Target, a TusA family sulfurtransferase from Neokomagataea: MKENEIHTIDIRDKKCPMTTVYIRTKFDSIDAGDKLEIILKGHETRKNVQEMLRFIPCIVVKDFDVYMDDNSFSGLIEKE

Starting antibody Fv, with heavy (HC) and light (LC) chains: VH: DVQLQESGPGLVKPSQSLSLTCSVTGYSDNSLYIWNWIRQFPGNKLEWMGYISYTGTTYYNPSLKNRVSITRDTSKNQFFLKLNSVTAEDTARYYCTRIADDDDYWGQGTLVTVSA VL: DIVMTQSQKFMSTSVGDRVSITCKASQNINDMLAWYQQKPGQSPKLLIYSASSRFTGVPDRFTGSGSGTDFTLTINNMKSEDLADYFCQQDFALPFTFGAGTKLELK

Structure prediction before any mutation:
């Protein structure tokens, strides 16, 4: 029996459109039931990622919250 | 230096398949890239056809109604476009492109004409 | 699909002028808007990403602005080498879509 995994993707140094592209690509590679922590930087990137998450089969486990003192945020989703 | 070059037949008959190859030189495989096919119609309109990601996952423009497939051969640094059931409306200049954070590379494009 | 509208098909301009090219999205795309330049016989080249960020090597006379649905590419101190077609492209949602282009011409 395979246990679900927690994955992490850090896009703090990535640029549009690759920010959402990297997340979508990582999300597609993980198994159903796995979780993905997303670390990102900037309010515009957060808004763009939040909108993208509405269109993929995921559950938001933890909404984006402050990660570090550099305008970065961390959120956690689960793949359905 | 990264260079992209499209190749394939310049003339395709209606109802047949269009097949193109993008050859990549100067490639480094430690980068997280996406590889697009974009076409430009007579009159200059641009259409994104789809991309294949660095993991091999594909995303296609729904306007192509499942006629499109994009594949890659990482051992040869090539990726491919196949477009089925072509009509004269598929006549265009076809570009392959590579995109990453600080990358924006386009091939020169290859003209494909669909005519009987 | 998100429709990108460049209402100006052609613009006549002179060397030294300030030129503004507009692009409108059919829905909010936040700042996920790119501008491309295409000269005759060449492939498109990226100028601006994220609405206002200049790509590497792009002269500072090219400025992008706007967010949401209304975007502008401004060329300050227009040069003859800036005569080209200009396209906006949204990368907010798949399928990625382009405007129809704006061609800059000399008066």

Numbering runs sequentially along each chain, and residues without an HC or LC prefix belong to the target. The site includes a loop carrying K14, K15 and C16, a helical stretch from P17 to D28, and another bearing E44, K47, N48 and E51. At the start, the HC covers the loop lysines and much of the first stretch, while the LC reaches from the loop across to the second.

All structures and binding outcomes here are computed, and none has been checked by experiment. Each trial is compared with the template, the best design up to that point.

## HC Y54S

What happens when HC Y54S puts a serine in CDR-H2? Predicted binding is reduced, and the starting design remains the template. The tyrosine lies against Y22 and T25. The serine variant cannot be placed on the target with confidence, so its contacts are unknown, but such a short side chain probably leaves that surface uncovered.

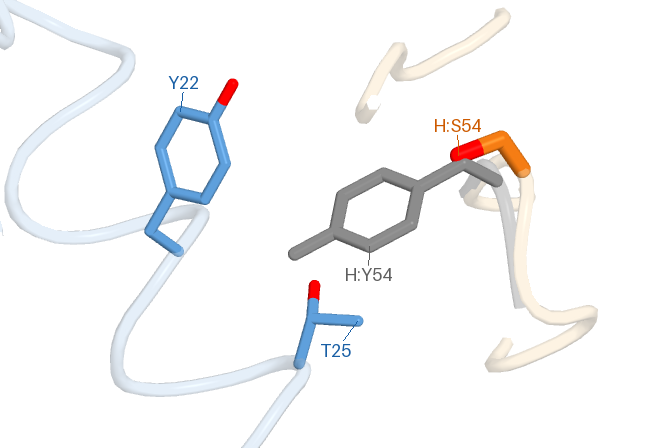
HC Y54S near Y22 and T25, with the old side chain in gray, the new one in orange and target residues in blue. In every panel, a dashed line is a polar contact in that particular model; a bond that most other predictions lack is treated as absent in the text.

## HC Y54V

How does HC Y54V fare at the same position? It sharply reduces predicted binding and is dropped. Again there is no reliable model of the complex. Valine is hydrophobic, but it is short and branches close to the backbone, so it is unlikely to replace a flat ring spread over Y22 and T25.

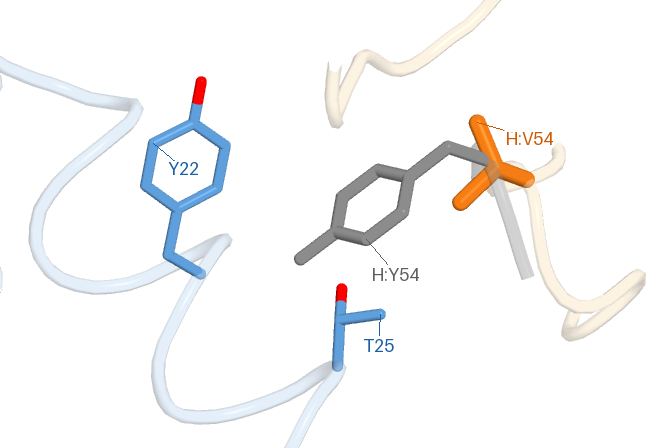
HC Y54V beside Y22 and T25.

## HC L32E

What does HC L32E do in CDR-H1? Predicted binding is improved, and this design becomes the template. Leucine rests against Y22 and hydrogen-bonds to it through the backbone. Glutamate preserves both interactions and adds a salt bridge to K14. A long side chain with a polar tip may suit this spot better than leucine, though the trial does not show that the salt bridge itself is responsible.

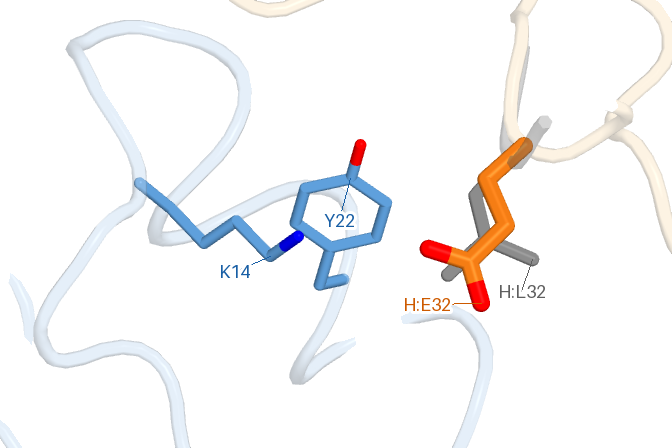
HC L32E with K14 and Y22.

## LC D31T

What follows from LC D31T in CDR-L1? Predicted binding is greatly improved, and the edit joins the template. Aspartate hydrogen-bonds to N48 but brings its negative charge close to E44. Neutral threonine hydrogen-bonds to both, packs against E44 and adds a backbone hydrogen bond to N48. Next door, LC N30 trades packing on K47 for a hydrogen bond to its backbone. Turning a likely repulsion into a polar partnership is the most plausible source of the gain.

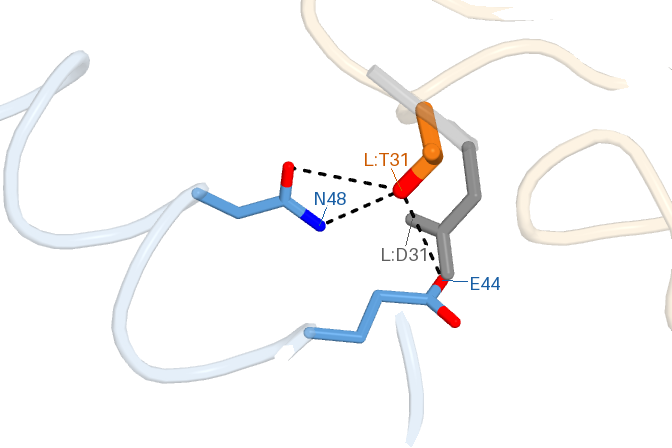
LC D31T next to E44 and N48.

## HC Y59E

What is the effect of HC Y59E in CDR-H2? Predicted binding is heavily reduced, so the template keeps tyrosine. That residue lies along R24 and D28 and hydrogen-bonds to D28. The glutamate variant yields no trustworthy pose. Although glutamate could in principle pair with R24, it gives up the ring and would put an acid near D28, either of which could be costly.

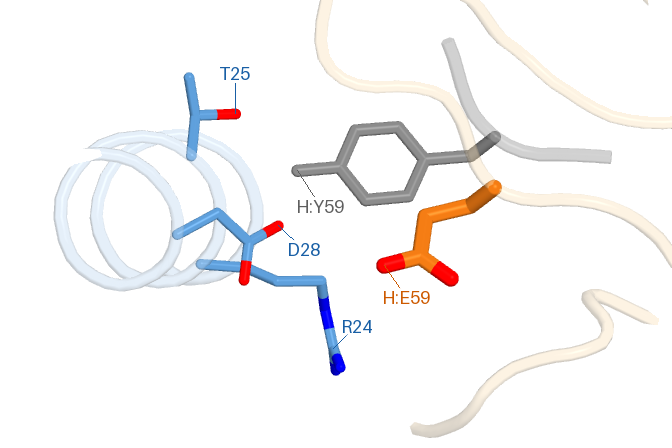
HC Y59E near R24, T25 and D28.

## LC F92S

How does the design respond to LC F92S in CDR-L3? Predicted binding is essentially unchanged, and phenylalanine stays. In the template its ring presses against E51, M52 and F55, whereas serine only grazes these and R24. Neighbours may make up the difference, since LC A93 now meets F55 and LC N28 meets E51, although some other contacts disappear. The ring seems dispensable here.

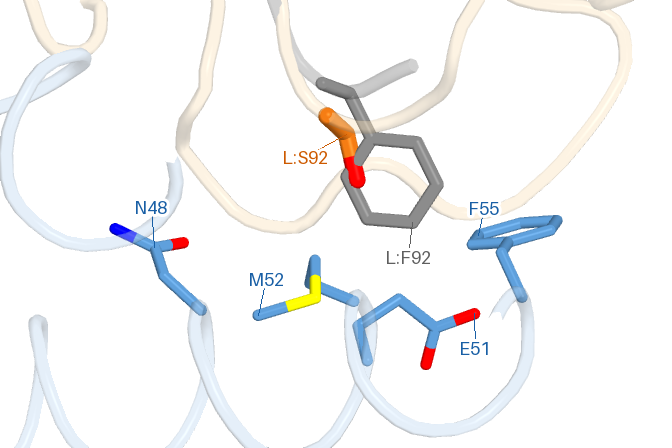
LC F92S with N48, E51, M52 and F55.

## HC T55V and LC F92W

What comes of pairing HC T55V in CDR-H2 with LC F92W? Together they strongly reduce predicted binding, and neither is kept. HC T55 sits against T25, which valine hardly reaches. Tryptophan retains E51 and F55 but touches N48 in place of M52, and LC T31 loses its backbone hydrogen bond to N48. The larger ring may be crowding that region, but this trial cannot divide the loss between the edits.

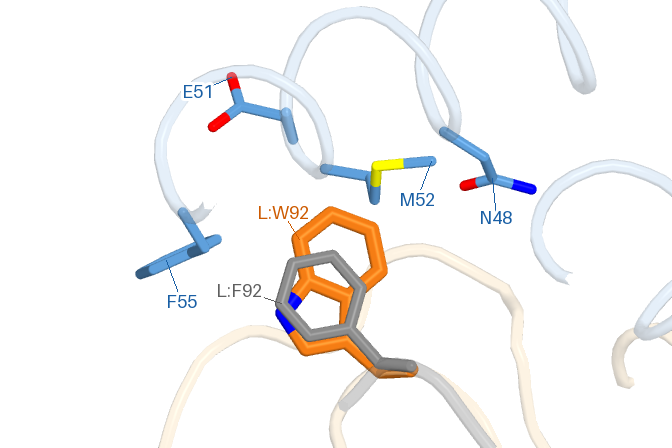
LC F92W, one edit of the pair, with N48, E51, M52 and F55.

## HC Y54L and LC Y49Q

What about HC Y54L together with the framework edit LC Y49Q? Predicted binding is reduced, and the template stands. Leucine still meets Y22 but no longer covers T25. LC Y49 lies against K15, while glutamine merely brushes C16, and the adjacent LC S50 loses its packing on C16 and its hydrogen bond to E44. Both substitutions thin the interface, so either or both could be responsible.

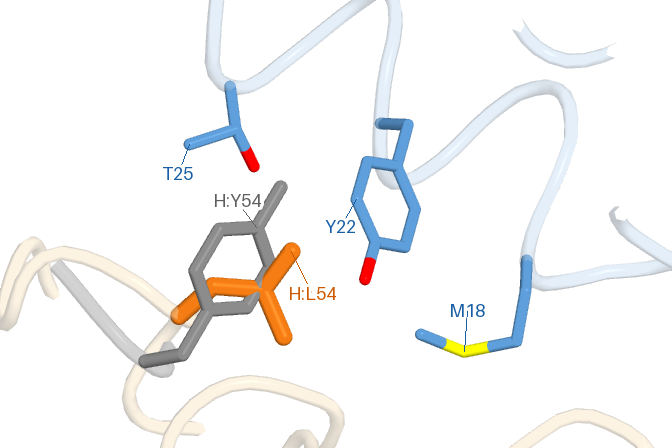
HC Y54L, one edit of the pair, near M18, Y22 and T25.

## HC A100S and LC F92L

What results from combining HC A100S in CDR-H3 with LC F92L? The pair improves predicted binding, and both edits enter the template. Serine, like alanine before it, scarcely contacts M18. Leucine covers E51, M52 and F55 just as phenylalanine does. Elsewhere, HC Y51 gains a hydrogen bond to R24 and HC D101 gains one to Y22, while LC N30 loses its bond to N48. A subtle resettling of the interface may lie behind the gain, which cannot be credited to either edit alone.

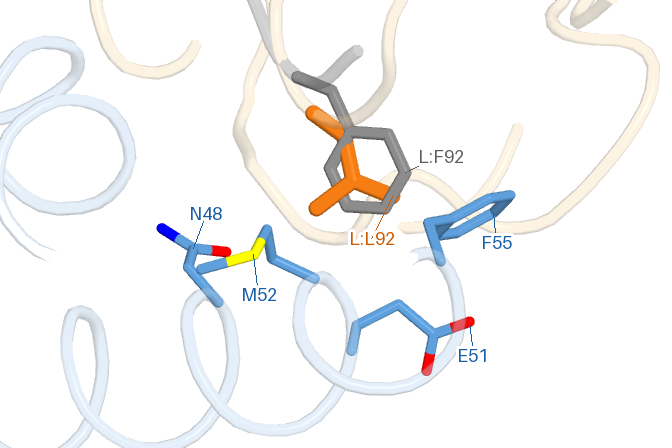
LC F92L, one edit of the pair, with N48, E51, M52 and F55.

## HC D102N

What does HC D102N change in CDR-H3? It leaves predicted binding about the same and is not adopted. Aspartate forms a salt bridge with K15, and asparagine replaces it with a hydrogen bond. A neutral polar partner appears to be enough for this lysine.

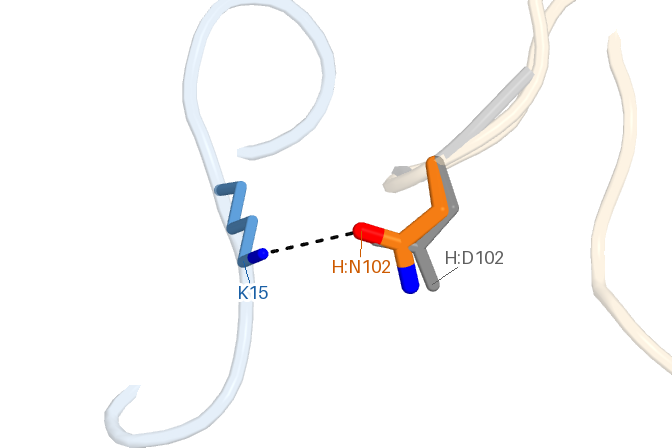
HC D102N beside K15.

## HC Y59W

Where does HC Y59W lead? Predicted binding holds steady, and the template retains tyrosine. Tryptophan lies against R24 and D28 as before, but without the hydrogen bond to D28, while the LC L92 backbone gains one to R24. Taken with the glutamate result, this suggests that a broad aromatic surface matters more here than the tyrosine hydroxyl.

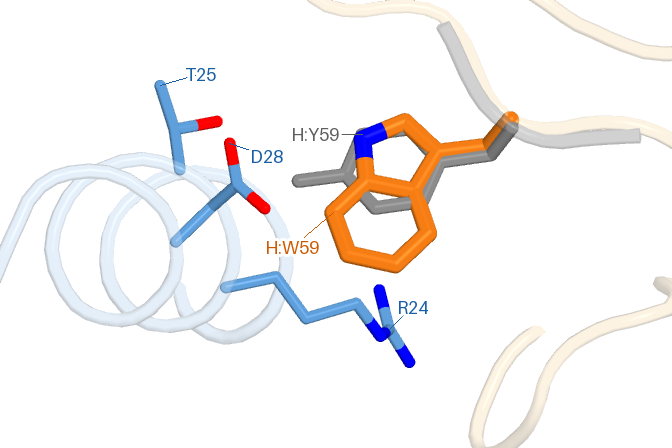
HC Y59W with R24, T25 and D28.

## LC L92D

How does LC L92D turn out? There is a large reduction in predicted binding, so leucine stays. Its packing against E51, M52 and F55 gives way to a negative charge close to E51. Further off, HC Y51 loses its hydrogen bond to R24. Since small, neutral serine is tolerated at this position in an earlier template, repulsion is a likelier explanation than lost bulk alone.

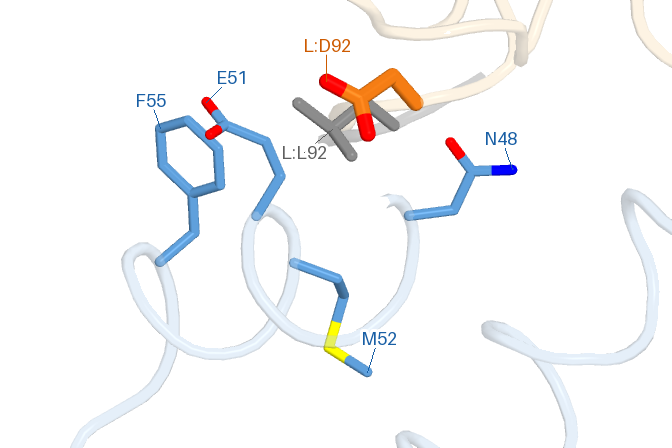
LC L92D with N48, E51, M52 and F55.

## HC Y54F

What happens with HC Y54F? Predicted binding is about unchanged, and the edit is not carried forward. Phenylalanine covers Y22 and T25 just as tyrosine does, with some reshuffling of nearby contacts. The hydroxyl therefore looks optional. Set beside the serine and valine variants, this points to the aromatic ring as the useful feature.

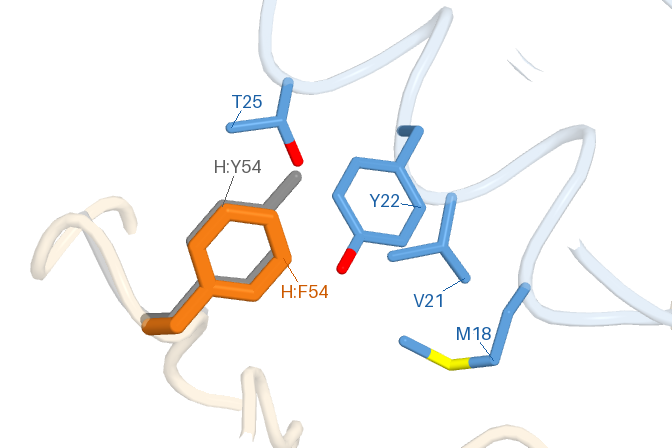
HC Y54F near M18, V21, Y22 and T25.

## HC S100D

What is the result of HC S100D? Predicted binding shows no real change, and serine remains. Both side chains make only glancing contact with M18, and no other contacts shift. The position probably lies far enough from the target to accept a charge without benefit or penalty.

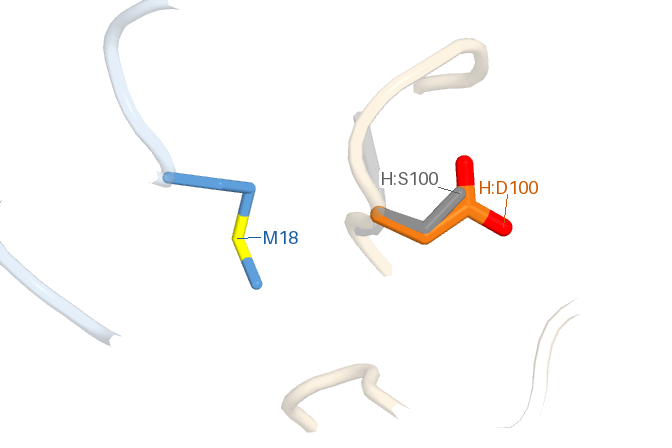
HC S100D beside M18.

## LC L92W

How does LC L92W fare on its own? It reduces predicted binding steeply, and the template is left as it is. Tryptophan touches N48 and E51, abandoning the nonpolar M52 and F55 that leucine reaches. The salt bridge from HC E32 to K14 also disappears. The bulky double ring seems to fit poorly, which may also account for some of the loss when it is paired with HC T55V.

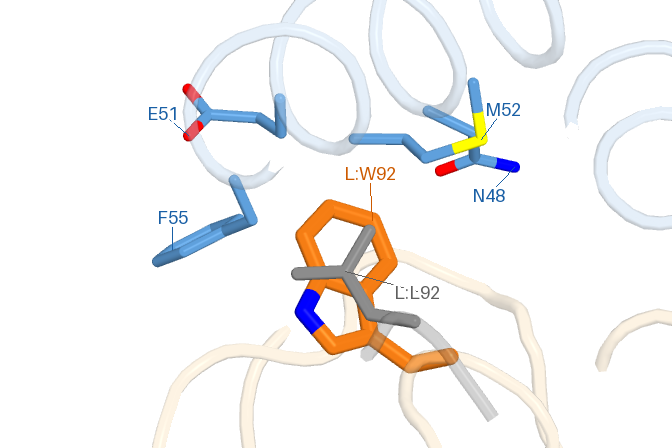
LC L92W with N48, E51, M52 and F55.

## HC E32K

What does reversing a charge with HC E32K do? Predicted binding is roughly unchanged, and glutamate stays. Lysine still rests against Y22 but has no salt bridge to K14, so that bridge appears unnecessary. Both residues are long, flexible and polar at the tip, which may be what this position prefers, though the contacts do not fully explain the earlier gain over leucine.

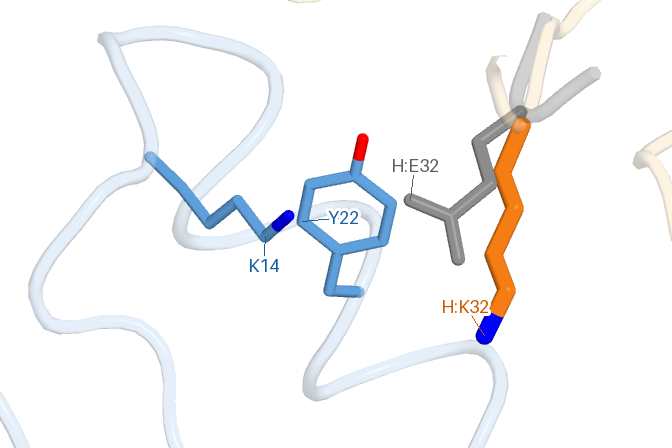
HC E32K with K14 and Y22.

## The resulting design

The best design overall carries HC L32E, HC A100S, LC D31T and LC F92L. Its predicted binding is greatly improved over the start, and its interface is modelled with confidence.

Its sequence is: VH: DVQLQESGPGLVKPSQSLSLTCSVTGYSDNSEYIWNWIRQFPGNKLEWMGYISYTGTTYYNPSLKNRVSITRDTSKNQFFLKLNSVTAEDTARYYCTRISDDDDYWGQGTLVTVSA VL: DIVMTQSQKFMSTSVGDRVSITCKASQNINTMLAWYQQKPGQSPKLLIYSASSRFTGVPDRFTGSGSGTDFTLTINNMKSEDLADYFCQQDLALPFTFGAGTKLELK

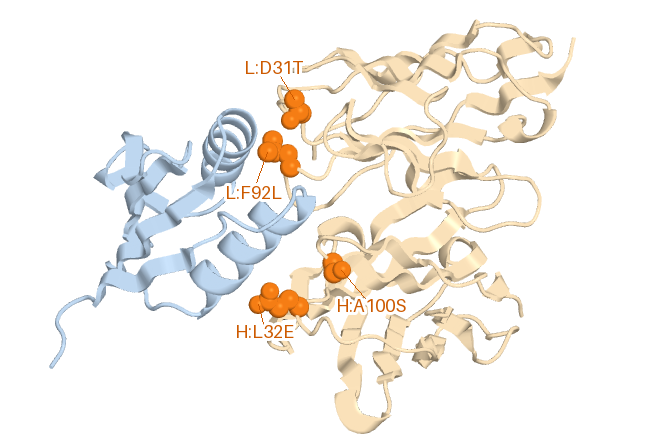
The final complex, with the target in pale blue, the binder in pale orange and the side chains that differ from the start as orange spheres.

## What this target wants

The predictions favor aromatic rings at HC 54, over Y22 and T25, and at HC 59, along R24 and D28. At LC 31 they favor a neutral hydrogen-bonding residue such as threonine, facing E44 and N48. LC 92 accommodates leucine or phenylalanine against E51, M52 and F55, and tolerates serine.

Near the loop lysines, exact charge pairing seems less important: HC 32 accepts glutamate or lysine, and HC 102 accepts aspartate or asparagine. HC I34, HC D101 and LC M32 also help form the modelled interface, but are never varied.

The predictions argue against acids facing the target's own acids at LC 31, LC 92 and probably HC 59, against short side chains at HC 54, and against tryptophan at LC 92.